User: The target is UPF0125 protein Lrub_2460 from Legionella: MLFVIGPRPCMVNVEIIYMDDAGGVFHKKLTLPSGASVGDAVSQSQLYIQYPETQQLPLGIFSKPVTTATRLREGDRIEVYRPLTIDPKQKRRERAKHAGGRNRQRG
The starting design is an 82-residue minibinder: GEARRVARLREKLRSGELGADTVLPLLSQALQQDGPPYAAYDLRDPRTRRERARRMLRRRGHEPSVRELLERILAAFDAEEQ
How does it sit on the target?

Expert: Its first two helices lie against the target's strands. Binder Leu9, Leu18, Thr22 and Leu26 cover a largely nonpolar patch of target Ile17, Met19, Val25 and His27. Binder Arg4, Arg5 and Arg8 meet the target's turn from Asp21 to Gly23, with Arg5 near the like charge of target Arg82. All structures and outcomes here are computed, so each verdict on binding is a prediction rather than a measurement.

User: What does the first step, P25T/P37W, do?

Expert: It is predicted to be helpful, and this design becomes the incumbent, the best so far. Binder Pro25 only grazes target Glu79, whereas Thr25 rests against target Ile17, Arg77 and Glu79 and hydrogen-bonds to Arg77. Binder Asp21 loses its backbone bond to that arginine, while binder Arg44 gains a salt bridge to target Asp76. Position 37 has no lasting contact either way, so threonine is the likelier contributor, though it is not tested alone.

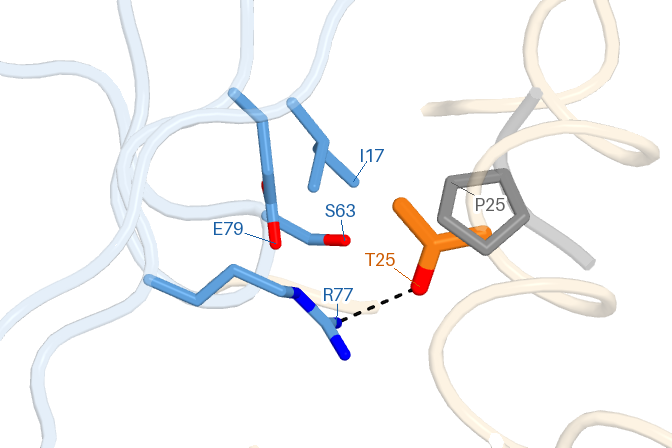
P25T, with the old side chain gray, the new one orange, and target Ile17, Ser63, Arg77 and Glu79 blue. Only one of the repeated predictions is pictured each time, with dashes for its possible hydrogen bonds; a bond that most other predictions lack is treated as absent in the text.

User: What about K12R/E63I?

Expert: The calculation disfavors the pair, so it is dropped. Arginine leans on target Val25 as lysine does, and binder position 63 stays out of contact. The binder shifts, however, losing the Arg44 salt bridge and Leu43's contact with target Phe62. The local contacts don't explain why.

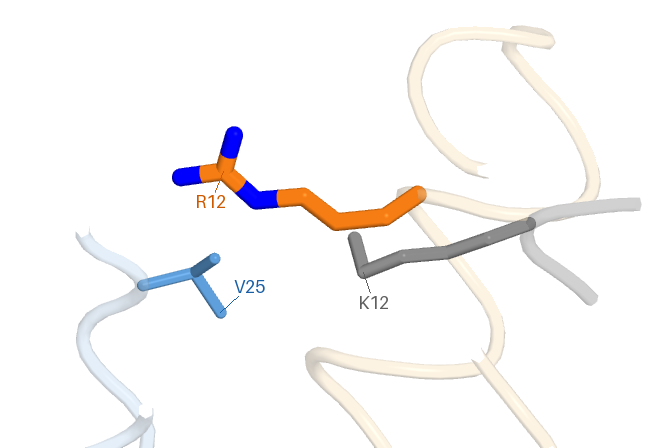
K12R beside target Val25.

User: And R5Y/R44K?

Expert: This is predicted to be very harmful, and the incumbent stays. Binder Tyr5 keeps target Met19 but trades Asp21 and Gly23 for Leu84. Binder Lys44 still meets target Phe62 but lacks the salt bridge. In the shifted pose, binder Leu26 leaves target Ile17 and Met19, so poorer nonpolar packing may be part of the cost.

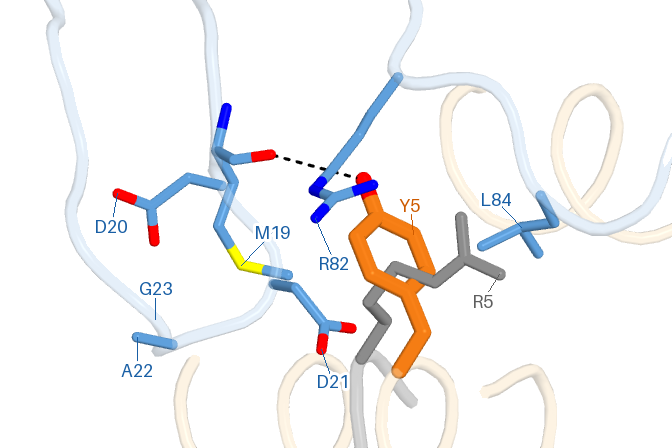
R5Y near target Met19, Asp21, Gly23, Arg82 and Leu84.

User: How does L26I/R52H fare?

Expert: It is predicted to destabilize the complex greatly and is discarded. Binder Ile26 still touches target Ile17 and Met19, but the shorter His52 gives up arginine's hydrogen bond to target Ser63. The binder's Leu43 also leaves target Phe62, and its Arg44 salt bridge breaks. This step cannot separate the two changes.

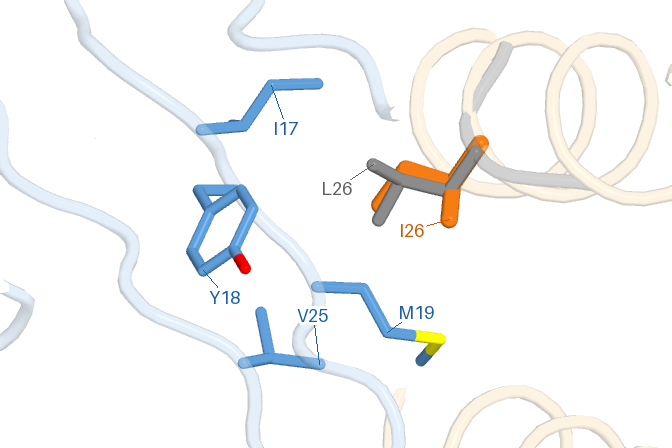
L26I among target Ile17, Tyr18, Met19 and Val25.

User: What happens with T25S/D34Y?

Expert: The pair is disfavored and not kept. Binder Ser25 hydrogen-bonds to target Glu79 but loses threonine's packing and its bond to target Arg77, and the pose moves. Binder position 34 merely brushes the target before and after. Threonine's extra methyl group may help seat the helix.

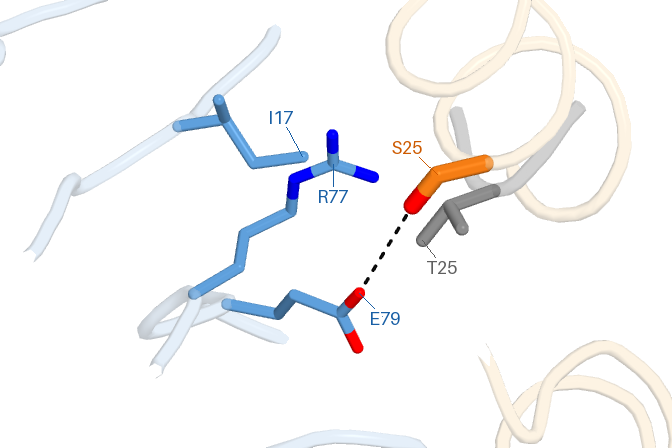
T25S with target Ile17, Arg77 and Glu79.

User: And R5P/D34N?

Expert: Predicted to be harmful, it leaves the incumbent in place. Binder Pro5 reaches only target Gly23, giving up Met19 and Asp21, and proline may also strain the helix. Binder Asn34 just skims target Leu84. The binder's Gln32 gains contact with that leucine, but its Arg44 salt bridge is lost.

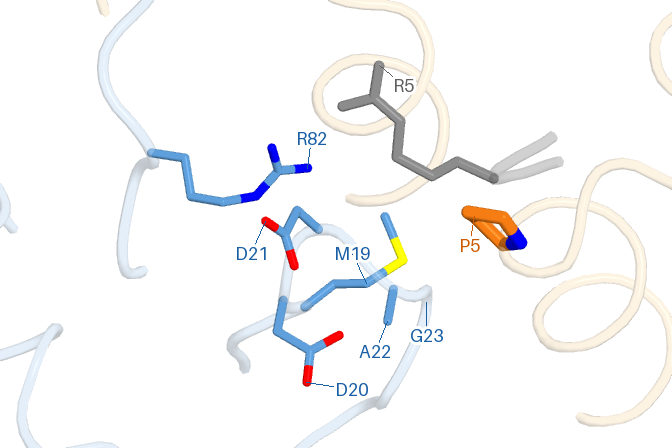
R5P near target Met19, Asp21, Gly23 and Arg82.

User: What comes of L9H/Y38R?

Expert: The calculation strongly disfavors it, and neither change is kept. In the incumbent, Leu9 sits against target Met19 while Tyr38 hardly reaches target Ser63. The variant has no reliable pose, so its contacts are unknown. A polar histidine may suit the methionine poorly, but either change could be responsible.

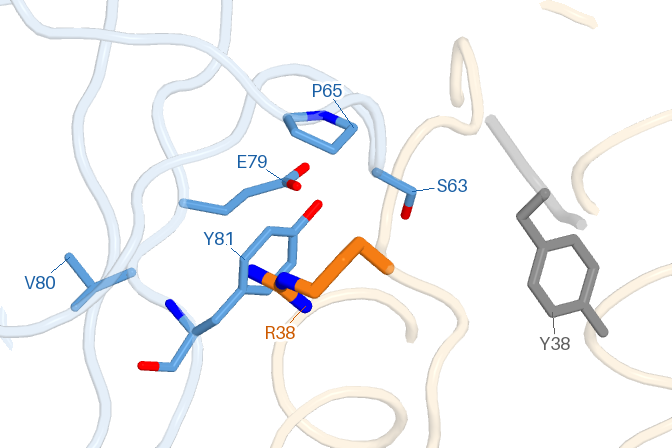
Y38R, with the variant laid onto the earlier design's pose, near target Ser63, Pro65, Glu79 and Tyr81.

User: What does L26I do by itself?

Expert: Even alone it is predicted to be very harmful, so Leu26 stays. Both side chains contact target Ile17 and Met19, though binder Leu43 again loses target Phe62. Isoleucine branches closer to the backbone and may fit this helical site less well, but the contacts don't explain so large an effect. The earlier loss with R52H therefore says little about histidine.

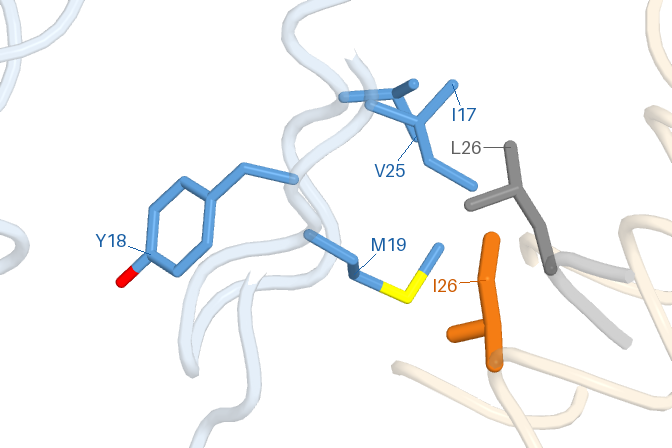
L26I facing target Ile17, Tyr18, Met19 and Val25.

User: And R4A?

Expert: It is predicted to be harmless but brings no gain, so the incumbent keeps Arg4. Alanine scarcely reaches target Ala22, where arginine rests, and binder Thr25 loses its packing against target Glu79. Neither contact appears to matter much.

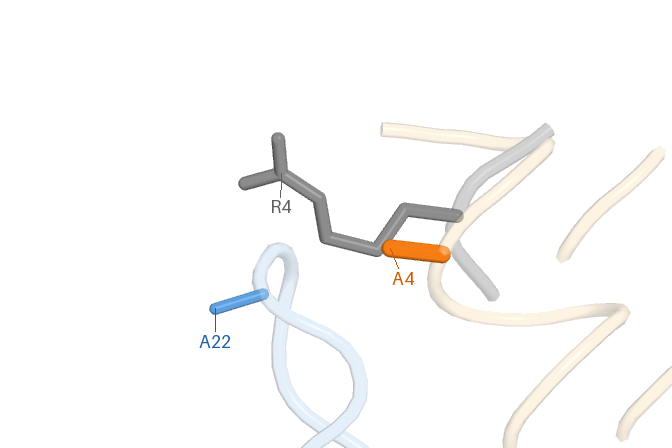
R4A next to target Ala22.

User: How about R5Q?

Expert: This change is predicted to stabilize the complex and joins the incumbent. Glutamine keeps the contacts with target Met19, Asp21 and Gly23, adds a hydrogen bond to that aspartate's backbone, and removes a positive charge beside target Arg82. Binder Gly1 now bonds to target Asp21 too, and binder Gln32 meets target Leu84. Tyrosine and proline also remove the charge, in disfavored pairs, so preserving the fit to the turn probably matters as well.

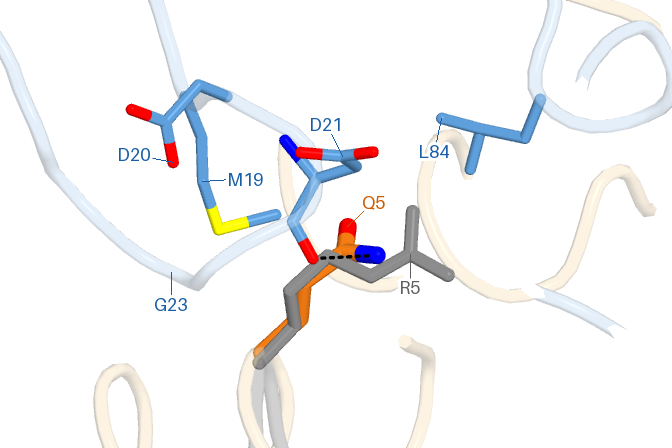
R5Q, with the old binder laid onto the new pose, near target Met19, Asp21, Gly23 and Leu84.

User: What does G1L do?

Expert: The calculation disfavors it, and it is set aside. Glycine's backbone hydrogen bond to target Asp21 disappears, and leucine finds no lasting partner. New contacts from binder Leu26 to target Tyr18 and binder Tyr38 to target Pro65 apparently don't compensate.

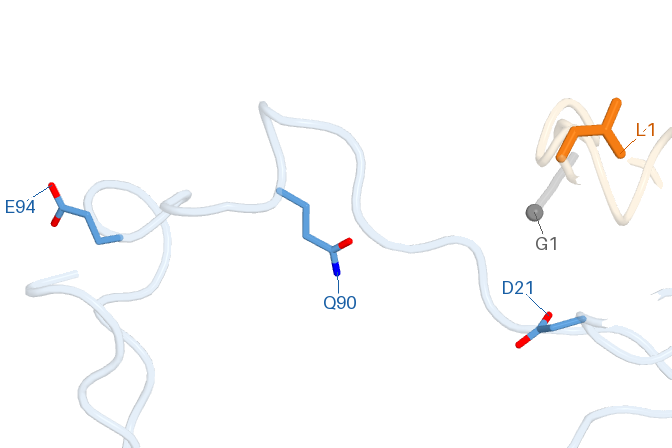
G1L with target Asp21, Gln90 and Glu94.

User: And G1S/G35P?

Expert: The calculation favors this pair, and both changes carry forward. Binder Ser1 preserves the backbone bond to target Asp21, while Pro35 settles against target Pro88, where glycine has no steady contact. Along the same target helix, binder Glu2 forms a salt bridge with Arg95, and binder Gln33 touches Lys91 and bonds through its backbone to Arg92. Binder Gln29 loses target Tyr81. Proline may stiffen the loop in a useful shape, though neither change is isolated.

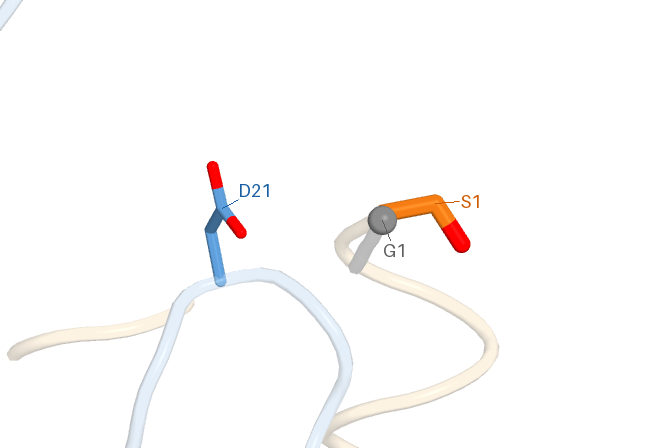
G1S beside target Asp21, with the old binder laid onto the new pose.

User: What follows from R8Q/G61Y?

Expert: It is predicted to destabilize the complex, so the incumbent stands. Binder Gln8 keeps arginine's contact with target Gly23, while Tyr61 loses glycine's faint touch on target Arg95 and Ala99. The cost may be indirect: the binder loses its Glu2 salt bridge, Gln5's bond to target Asp21 and Gln33's contact with target Lys91.

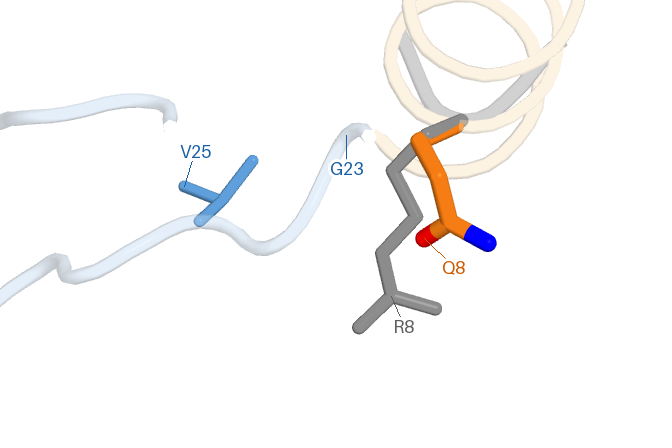
R8Q near target Gly23 and Val25.

User: How does Q33P/L43V do?

Expert: This step is predicted to be harmful and is not adopted. Binder Pro33 loses glutamine's hold on target Lys91 and Arg92, and the smaller Val43 keeps target Phe62 but not Ser63. The binder also moves, breaking its Glu2 salt bridge and rearranging Gln5's hydrogen bonds. Either change could contribute.

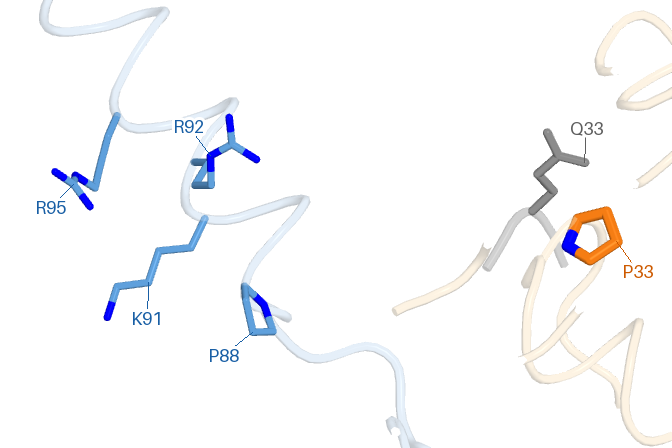
Q33P with target Pro88, Lys91, Arg92 and Arg95.

User: What about T22V/Q32L?

Expert: It is strongly disfavored, and the incumbent remains. Binder Val22 keeps threonine's packing against target Ile17 and Arg77 but has no hydroxyl to bond with the arginine. Binder Gln32 lies against target Leu84 and hydrogen-bonds to Thr85's backbone and side chain, whereas Leu32 meets only target Lys91. The pose shifts, and binder Gln33 lets go of the target helix. The lost hydrogen bonds are a plausible cause.

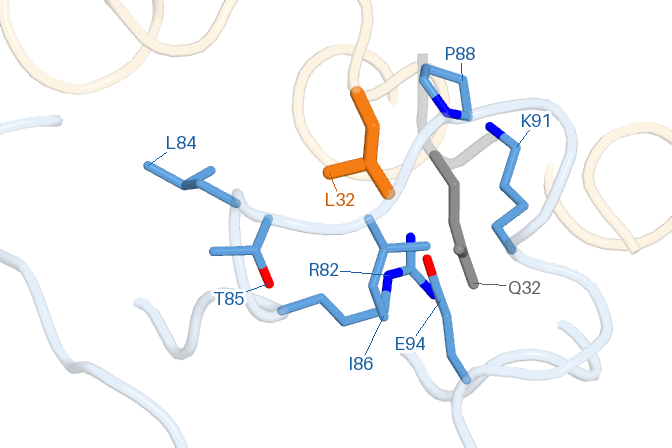
Q32L near target Leu84, Thr85, Pro88 and Lys91.

User: And Q32L/D34E?

Expert: A large destabilization is predicted, so the pair is dropped. Binder Leu32 loses glutamine's bonds to target Thr85 and has no steady contact, while Glu34, like aspartate, only grazes the target. Binder Gln33 again loses target Lys91 and Arg92. Two large losses sharing Q32L suggest that the glutamine anchors this loop, although that change is never tested alone.

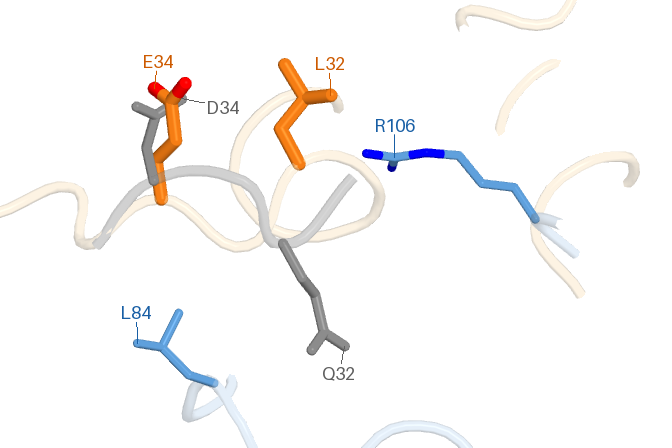
Q32L/D34E, with the old binder laid onto the new pose, and target Leu84 and Arg106.

User: Which design is best overall?

Expert: The incumbent, carrying G1S/R5Q/P25T/G35P/P37W, is strongly favored over the start and has a confidently predicted interface. Its sequence is: SEARQVARLREKLRSGELGADTVLTLLSQALQQDPPWYAAYDLRDPRTRRERARRMLRRRGHEPSVRELLERILAAFDAEEQ

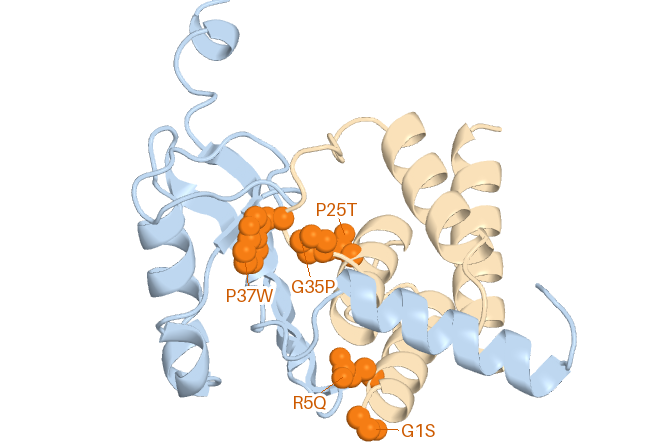
The whole final complex, with the target pale blue, the binder pale orange, and side chains that differ from the start as orange spheres.

User: What does this target want from a binder?

Expert: The predictions favor nonpolar cover for target Ile17 and Met19, bordered by hydrogen bonds. Leucine at binder position 26 is the clearest preference, with weaker evidence for Leu9. At binder position 5, they favor neutral glutamine, which fits the target's turn and bonds to its Asp21 and Arg82. A small glycine or serine at binder position 1 preserves a backbone bond to the same turn, while position 4 tolerates alanine.

Paired changes suggest the rest: threonines at binder positions 22 and 25 to bond with target Arg77, glutamines at 32 and 33 to engage target Thr85 and the following helix, and proline at 35 against target Pro88. The predictions argue against isoleucine at binder position 26, leucine at 1 and, less certainly, tyrosine or proline at 5 and nonpolar replacements for the hydrogen-bonding residues at 22, 32 and 33.